The target is the medium/long-chain acyl-CoA thioesterase YigI from Bacillales: MKNVSEHSTNETVINRFNHALGIEIEQLDEEGCTASLKIRPEFYNSMEGVVHGGVTATLADVAMGHGAAPPVNGLQQCVTVESKINYLAPARGDRLIAEAKVIKRGLKIIVMEARVRTGDRKLVAVAVGTYARIQPKHE

The starting binder is an antibody Fv: VH: QVQLQESGPGLVKPSETLSLTCTVSGFKVSRANLHWVRQAPGKGLEWLGVIKVYGRTNYNTPFTSRLTISVDTSKNQFSLKLSSVTAADTAVYYCARSSTIALDHWGQGTLVTVSS VL: EIVLTQSPDFQSVTPKEKVTITCRASQSVGFDLHWYQQKPDQSPKLLIKHAYELQSGIPSRFSGSGSGTDFTLTINSLEAEDAATYYCQQYYDRPLTFGQGTKLEIK

The predicted pose of the binder on its target:
């Protein structure tokens, strides 16, 4: 009993917010990260069927952060220094997909960009973010 | 160049465990969602399951009690174990990678026959 | 589980003809519908993802359309090398499912 509960509790604690939003990582590579989520009615803003910008921004930040420095055993390897998002169109439909790419990979600081699309591939936001390694390389 | 290749025994006896390995090159197994798909002779494609980035798995319902998918990051491989096989498990088994929510790279496939 | 039903199951076709293959989902999959080509004794190859997006290296005679529950794969001017079995596949919900396939043969 204790081992099963301990395993489930550790996973939940490490990924609580991403889990609550249903964020999944679809791909990692040396140049970036793709993340997605299914749109649910809980994500709507006051406009019918339009996703709250906070959800879109979170997905972009997760994709950029994972692309900058992927978690190890669920533990973050970087923190967000800043991010900016421009909302280009109302986000509607069944899914959001964020595709993040490295702009500049430094020893401590990584600069990322991301594009967020709905399932029909309509571009709804673009973002830029700056990420700092928790264990930076000093050489 | 992304490549996937299945390997394992081509013949498995009923009630035993079917065990396959997918050897991967051109990307790290820890960096993608990795799937097993099978095709019975003359039949369509059947999704078995996925091991996702960071290690969580999802299995197709009929296989939940018999299927294990795992990764070996040191060998850049992932594997399939299907226990208690019958003749109905005779199929070509494919490993595949997904990116952007589609199976974009597939192995060549390996036929596994379940027979006495 | 989301069932995908393709039509037709089989079609014998002449080169240069326009070919249309349909895929109907038992519930909405949004745009999470993809098309694969499988030639004899080969593994499947991704043709189209997200209902519309043609994969790199795939000839422009292939196109996809639809959303929700009804999807179409079109080959506008069939070539002999297009003889294959075509599968639709949804990635909207687990388990992932494929249509039963549409086999195209050349007359």
């Amino acid at each position: 009993m204790k081992n099963v509960s301990e395993h489930s509790t550790n996973e939940t604690v490490i990924n609580r917010f991403n889990h609550a939003l249903g964020i999944e990582i679809e791909q990692l590579d040396e140049e970036g990260c793709t993340a997605s989520l299914k749109i649910r009615p809980e994500f709507y803003n006051s406009m019918e069927g339009v996703v709250h910008g906070g959800v879109t921004a979170t997905l972009a930040d997760v994709a950029m952060g994972h692309g900058a420095a992927p978690p190890v055993n669920g533990l973050q390897q970087c923190v967000t220094v800043e991010s900016k998002i421009n909302y280009l169109a109302p986000a509607r439909g069944d899914r959001l997909i964020a595709e993040a790419k490295v702009i500049k990979r430094g020893l401590k600081i990584i600069v990322m960009e991301a594009r967020v699309r709905t399932g029909d591939r309509k571009l709804v936001a673009v973002a830029v973010g700056t990420y700092a390694r928790i264990q930076p390389k000093h050489e | 160049q992304v490549q996937l290749q299945e390997s394992g025994p081509g013949l498995v006896k009923p009630s035993e465990t079917l065990s396959l390995t997918c050897t991967v090159s051109g990307f790290k197994v820890s960096r993608a969602n990795l799937h097993w798909v099978r095709q019975a002779p003359g039949k369509g494609l059947e999704w078995l399951g996925v091991i996702k980035v960071y290690g969580r798995t999802n299995y197709n319902t009929p296989f939940t009690s018999r299927l294990t998918i795992s990764v070996d990051t040191s060998k850049n491989q992932f594997s399939l174990k299907l226990s208690s096989v019958t003749a109905a498990d005779t199929a070509v088994y494919y490993c595949a990678r997904s990116s952007t929510i589609a199976l974009d790279h597939w192995g060549q496939g390996t036929l596994v026959t379940v027979s006495s | 589980e989301i069932v995908l039903t393709q039509s037709p199951d089989f079609q014998s076709v002449t080169p240069k003809e326009k070919v249309t293959i349909t895929c109907r989902a038992s519930q909405s999959v949004g745009f999470d519908l993809h098309w694969y080509q499988q030639k004899p004794d080969q593994s499947p190859k991704l043709l189209i993802k997200h209902a519309y997006e043609l994969q790199s290296g795939i000839p422009s005679r292939f196109s996809g359309s639809g959303s929700g529950t009804d999807f179409t794969l079109t080959i506008n001017s069939l070539e002999a090398e297009d003889a294959a079995t075509y599968y639709c596949q949804q990635y909207y919900d687990r388990p992932l499912t494929f249509g039963q396939g549409t086999k195209l043969e050349i007359k």

The site includes the target strand from Glu24 to Leu28, further strand residues Lys38, Arg95 and Ile97, and helical His66. Target loops contribute Pro70, Pro71, Asp94 and the stretch from Gly119 to Arg121.

Residues are numbered sequentially along each chain, not by an antibody scheme. Each trial edits the parent sequence, meaning the best design so far. All structures and binding outcomes here are computed, and none is measured.

## Trial 1

The edits are heavy-chain Tyr54 to Asp and light-chain Asp32 to Thr. The tyrosine rests against target Ile25, Leu28, His66 and Pro71, hydrogen-bonding to the histidine, while Asp32 forms a salt bridge with target Arg95.

The modelled interface deteriorates. The binder shifts, Asp54 only grazes target Thr12, and Thr32 offers Arg95 a hydrogen bond. Losing the charge pair may matter, but its effect cannot be separated from that of the other edit.

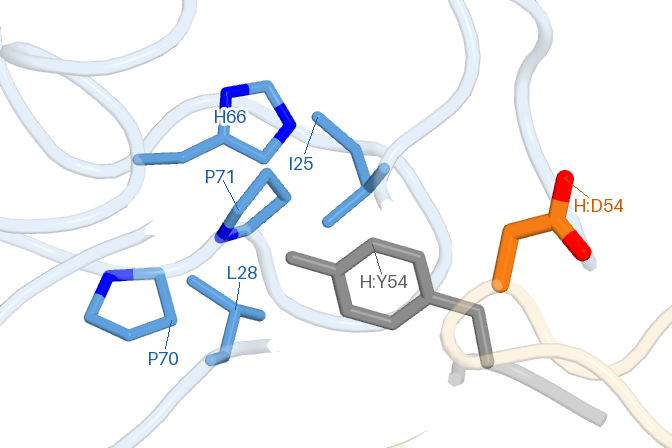
Heavy-chain Tyr54 to Asp, with the old side chain gray, the new one orange, and target residues including Ile25, Leu28 and His66 blue. Only one of the repeated predictions is pictured each time, with dashes for its possible hydrogen bonds; the description keeps to bonds found in a majority of the models.

## Trial 2

Heavy-chain Val53 to Tyr accompanies light-chain Asp93 to Glu. The valine touches target Ile25 and Leu28, and the aspartate pairs with target Lys38.

This variant is inferior by the score. In a shifted pose, Tyr53 contacts Ile25 and Leu28 and hydrogen-bonds to target His66, while heavy-chain Tyr54 loses those same interactions. Glu93 scarcely reaches Lys38. The adjacent rings probably compete for one surface.

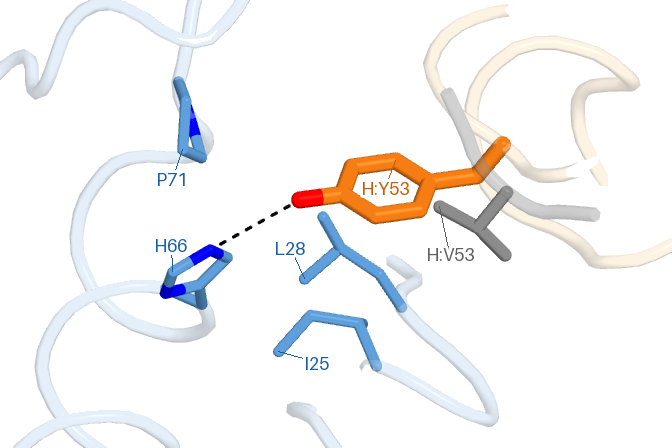
Heavy-chain Val53 to Tyr beside target Ile25, Leu28 and His66.

## Trial 3

Heavy-chain Val53 to Ile alters the contact with target Ile25 and Leu28, while heavy-chain Asn58 to His changes a residue with no lasting target contact.

The modelled interface improves, and both edits enter the parent sequence. Ile53 adds target Gln27 to its contacts, heavy-chain Arg31 gains a hydrogen bond to the backbone of target Asp29, and His58 remains unengaged. One extra carbon plausibly fills space along the strand, although neither edit is tested alone.

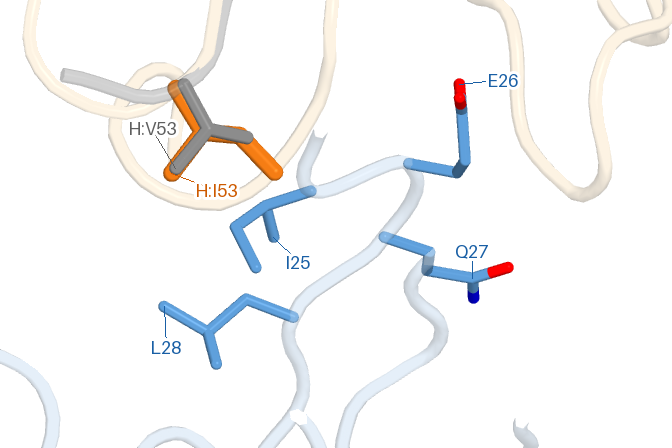
Heavy-chain Val53 to Ile against target Ile25 through Leu28.

## Trial 4

Heavy-chain Arg31 to Leu comes with light-chain His50 to Glu. The arginine makes a backbone-to-backbone hydrogen bond with target Leu28 and also engages target Asp29 and Glu30. The histidine lies against target Arg121.

The pair is predicted to be severely damaging. Glu50 gains a salt bridge with Arg121, but Leu31 keeps only nonpolar contact with Leu28, and heavy-chain Tyr54 loses its hold on that strand. The new charge pair apparently cannot offset these losses.

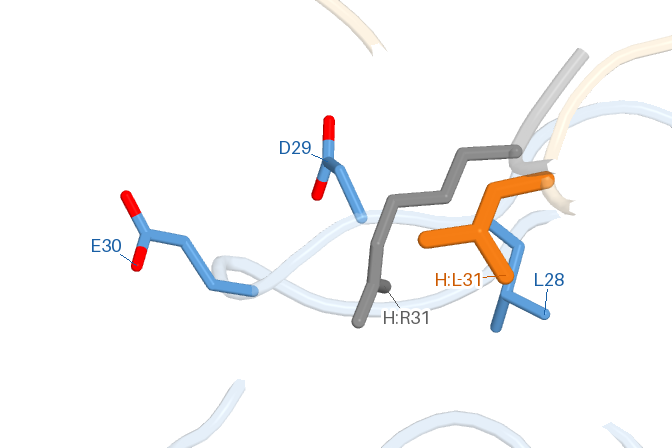
Heavy-chain Arg31 to Leu near target Leu28, Asp29 and Glu30.

## Trial 5

The light-chain edits are Asp32 to Glu and Glu53 to Met. Asp32 pairs with target Arg95, while Glu53 just brushes target Arg121.

The edits are predicted to be tolerated, with no clear gain, so the parent sequence stays. Glu32 preserves the salt bridge and Met53 leans on Arg121, while several nearby contacts rearrange. Either acidic side chain seems able to serve Arg95.

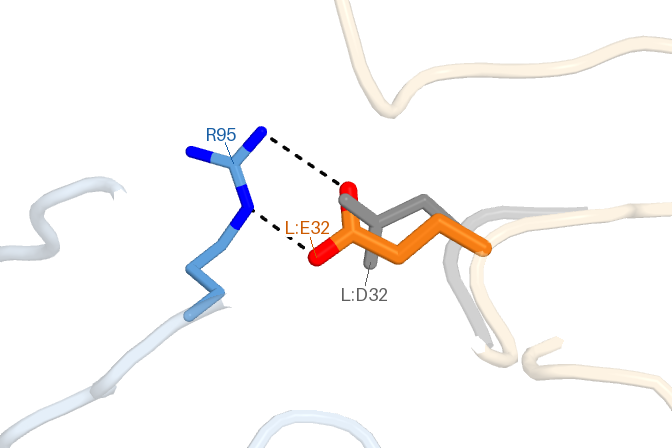
Light-chain Asp32 to Glu beside target Arg95.

## Trial 6

Heavy-chain Arg31 to Ile replaces the backbone partner of target Leu28, and light-chain Arg94 to His replaces a salt-bridge partner of target Glu24.

The result is inferior by the score. Ile31 touches Leu28 without the backbone bond. His94 makes no lasting contact, although heavy-chain Arg56 picks up Glu24. Like leucine, isoleucine at position 31 may keep the two backbones from aligning.

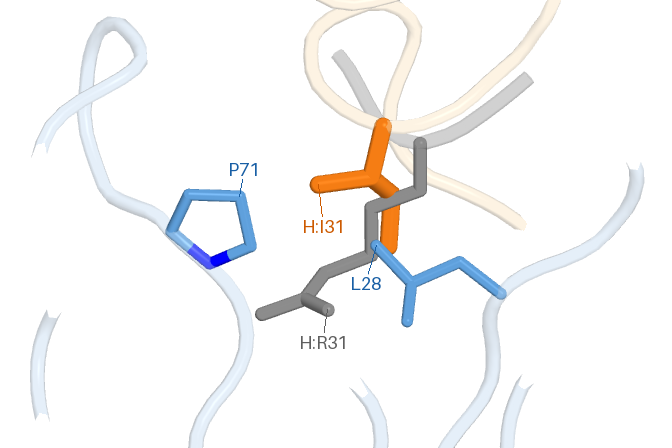
Heavy-chain Arg31 to Ile near target Leu28 and Pro71, with the old binder superimposed on the new pose.

## Trial 7

Heavy-chain Ile101 to Leu joins light-chain Phe31 to Tyr. The isoleucine sits against target Glu26 and Arg95, and the phenylalanine covers target Gly119 and Asp120.

The combination is predicted to be advantageous, and both edits carry forward. Leu101 also reaches target Ile97, while Tyr31 keeps the loop contacts. Leucine's different branching may fit this surface better, though the tyrosine could contribute too.

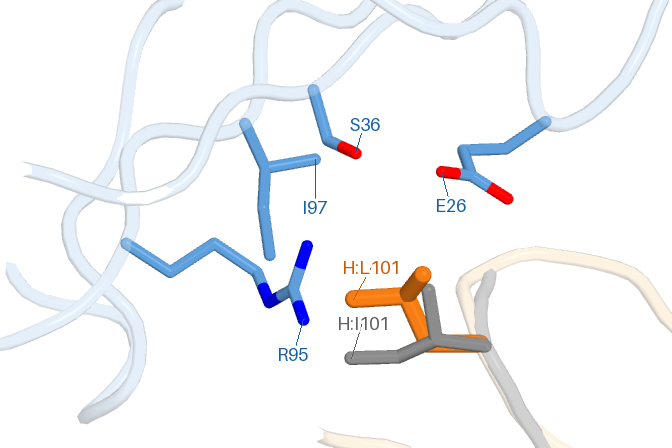
Heavy-chain Ile101 to Leu among target Glu26, Ser36, Arg95 and Ile97.

## Trial 8

This trial combines heavy-chain Ile53 to Tyr with light-chain Tyr92 to Asp. Ile53 contacts target Gln27 and Leu28. Tyr92 lies against target Lys38 and makes a backbone hydrogen bond to target Arg95.

The modelled interface deteriorates sharply. Tyr53 reaches target Ile25 and His66, and heavy-chain Tyr54 again loses contacts. Asp92 takes over the Lys38 salt bridge from light-chain Asp93 but sits close to target Asp94. Crowding and charge repulsion are both plausible causes.

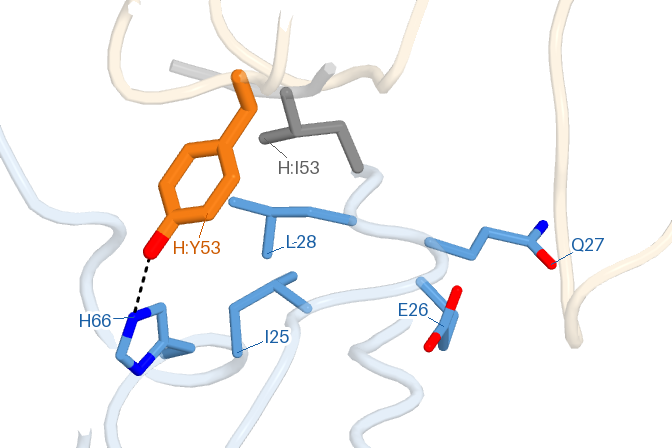
Heavy-chain Ile53 to Tyr with target Ile25 through Leu28 and His66.

## Trial 9

The edits are heavy-chain Arg31 to Gly, light-chain Tyr52 to Phe and light-chain Tyr92 to Phe. On the target, Arg31 engages Leu28, Tyr52 touches Arg121 and hydrogen-bonds to the Asp120 backbone, and Tyr92 meets Lys38 and Arg95.

Superior by the score, this variant becomes the parent sequence. Gly31 retains the backbone bond to Leu28, Phe52 rests on Asp120 and Arg121, and Phe92 holds Lys38 through packing and a backbone hydrogen bond. Heavy-chain Asn33 gains a hydrogen bond to target Glu26. The arginine side chain and both hydroxyls appear dispensable, though no single edit can be credited.

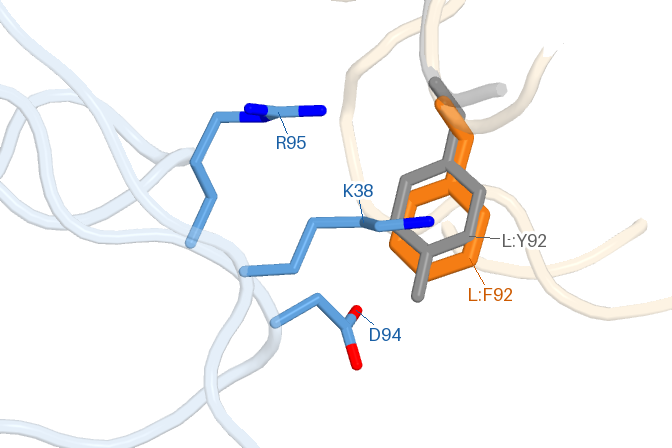
Light-chain Tyr92 to Phe near target Lys38, Asp94 and Arg95.

## Trial 10

Heavy-chain Ala32 to His and Ser99 to Gly accompany light-chain Ala51 to Gly. Only the serine consistently touches the target, at Gln27.

The score is essentially unchanged, and the edits are not kept. His32 now meets Gln27, Gly99 only skims the strand, and Gly51 stays out of contact. One Gln27 contact may simply replace another.

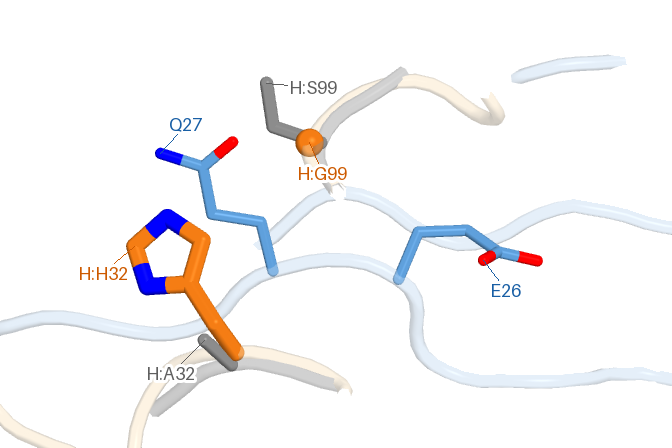
Heavy-chain Ser99 to Gly and Ala32 to His beside target Glu26 and Gln27.

## Trial 11

Heavy-chain Asn33 to Met is paired with light-chain Gly30 to Arg. The asparagine hydrogen-bonds to target Glu26 and the backbone of target Ile25, while the glycine grazes target Asp94.

The variant is far inferior by the score. Met33 touches Glu26 but makes neither hydrogen bond. Arg30 meets Asp94 without a salt bridge, and light-chain Asp32 now lies near that same acid. Lost polar bonds and added repulsion could both contribute.

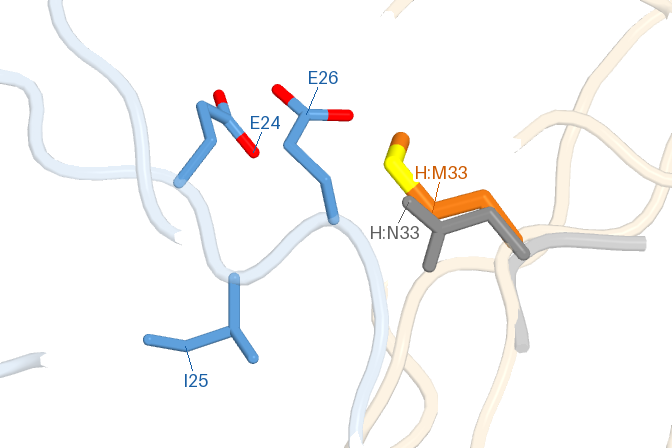
Heavy-chain Asn33 to Met against target Glu24, Ile25 and Glu26.

## Trial 12

The heavy-chain edits are Lys52 to Gly and Tyr54 to Phe. The lysine pairs with target Glu24. The tyrosine spans target Ile25, Leu28, Pro70 and Pro71 and hydrogen-bonds to target His66.

Together they are predicted to be damaging. Gly52 loses contact, while Phe54 keeps most of the packing but lacks the His66 bond and the Pro70 contact. Removal of the salt bridge is a likely contributor.

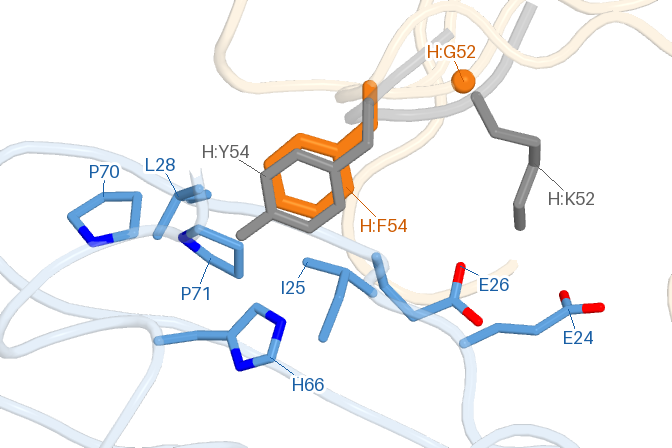
Heavy-chain Tyr54 to Phe and Lys52 to Gly near target Glu24, Leu28 and His66.

## Trial 13

Light-chain Tyr31 to Arg and Asp32 to Arg replace the ring on target Gly119 and Asp120 and the acid paired with target Arg95.

The modelled interface deteriorates greatly. The binder cannot be placed reliably, so no new contacts can be assigned. Added positive charge facing Arg95 would plausibly be repelled.

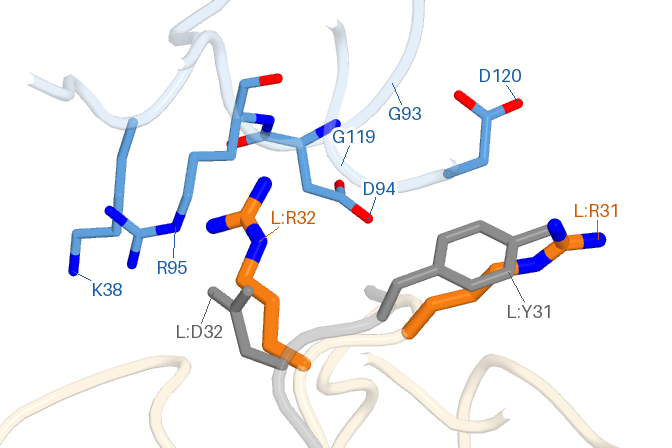
Light-chain Asp32 to Arg and Tyr31 to Arg, superimposed on the earlier pose, near target Asp94, Arg95 and Asp120.

## Trial 14

Heavy-chain Gly31 to Leu and Thr100 to Lys come with light-chain Tyr31 to Phe. The glycine bonds to the backbone of target Leu28, the threonine has no regular partner, and the tyrosine covers target Gly119 and Asp120.

This set is predicted to be damaging. The phenylalanine keeps the loop contacts, and Lys100 gains a salt bridge with target Glu99. However, the leucine loses the backbone bond, and heavy-chain Asn33 loses its bond to target Glu26. Hydrogen bonding along the strand again seems to outweigh an added charge pair.

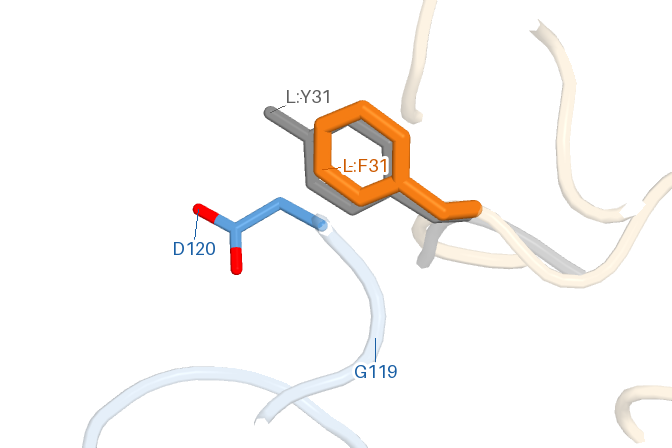
Light-chain Tyr31 to Phe over target Gly119 and Asp120.

## Trial 15

Heavy-chain Tyr54 to Gly changes the residue spanning target Ile25, Leu28, His66, Pro70 and Pro71. Light-chain Tyr91 to Ser changes one that makes a backbone hydrogen bond to target Arg95.

The edits are predicted to be tolerated but bring no gain, and the parent sequence stands. Gly54 merely brushes target Glu11, Ser91 hardly meets Arg95, and heavy-chain Leu101 leaves target Ile97. The contacts do not explain why these losses cost so little.

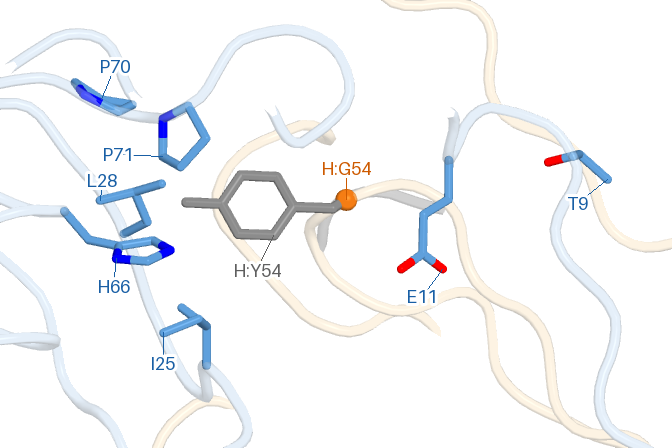
Heavy-chain Tyr54 to Gly with target Glu11, Ile25, Leu28, His66 and Pro71.

## The resulting design

The best design comes from trial 9 and is far superior to the start by the score, with a confidently predicted interface: VH: QVQLQESGPGLVKPSETLSLTCTVSGFKVSGANLHWVRQAPGKGLEWLGVIKIYGRTHYNTPFTSRLTISVDTSKNQFSLKLSSVTAADTAVYYCARSSTLALDHWGQGTLVTVSS VL: EIVLTQSPDFQSVTPKEKVTITCRASQSVGYDLHWYQQKPDQSPKLLIKHAFELQSGIPSRFSGSGSGTDFTLTINSLEAEDAATYYCQQYFDRPLTFGQGTKLEIK

It carries heavy-chain Arg31 to Gly, Val53 to Ile, Asn58 to His and Ile101 to Leu, plus light-chain Phe31 to Tyr, Tyr52 to Phe and Tyr92 to Phe.

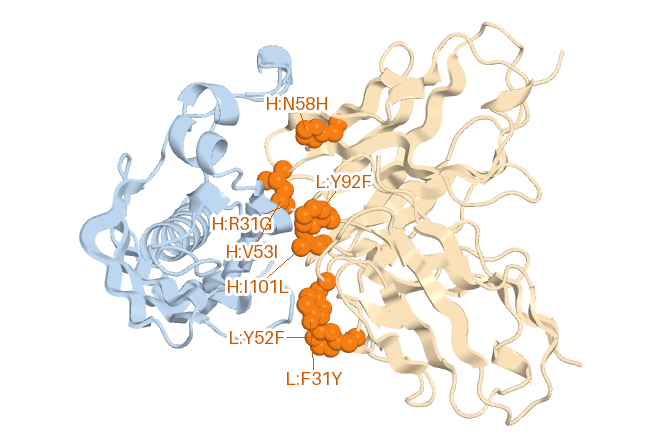
The final complex, with the target pale blue, the binder pale orange and side chains that differ from the start as orange spheres.

Because every trial combines edits, preferences at single positions are inferences. Along the target's Glu24 to Leu28 strand, the predictions favor a heavy chain that preserves polar bonds through Gly31, Asn33 and Lys52, with medium-sized aliphatic side chains at 53 and 101. Heavy-chain Tyr54 makes broad contact but does not appear essential.

In the light chain, they favor an acid at 32 facing target Arg95, with Asp93 and Arg94 pairing with target Lys38 and Glu24, respectively. Aromatic rings suit light-chain 31 and 52, against the target's Gly119 to Arg121 loop, and light-chain 92, against target Lys38.

The predictions argue against leucine or isoleucine at heavy-chain 31, methionine at heavy-chain 33, tyrosine at heavy-chain 53, and like charges beside target Asp94 or Arg95. Overall, they favor modest adjustments of shape that keep the hydrogen bonds to the target strand and the existing charge pairs intact.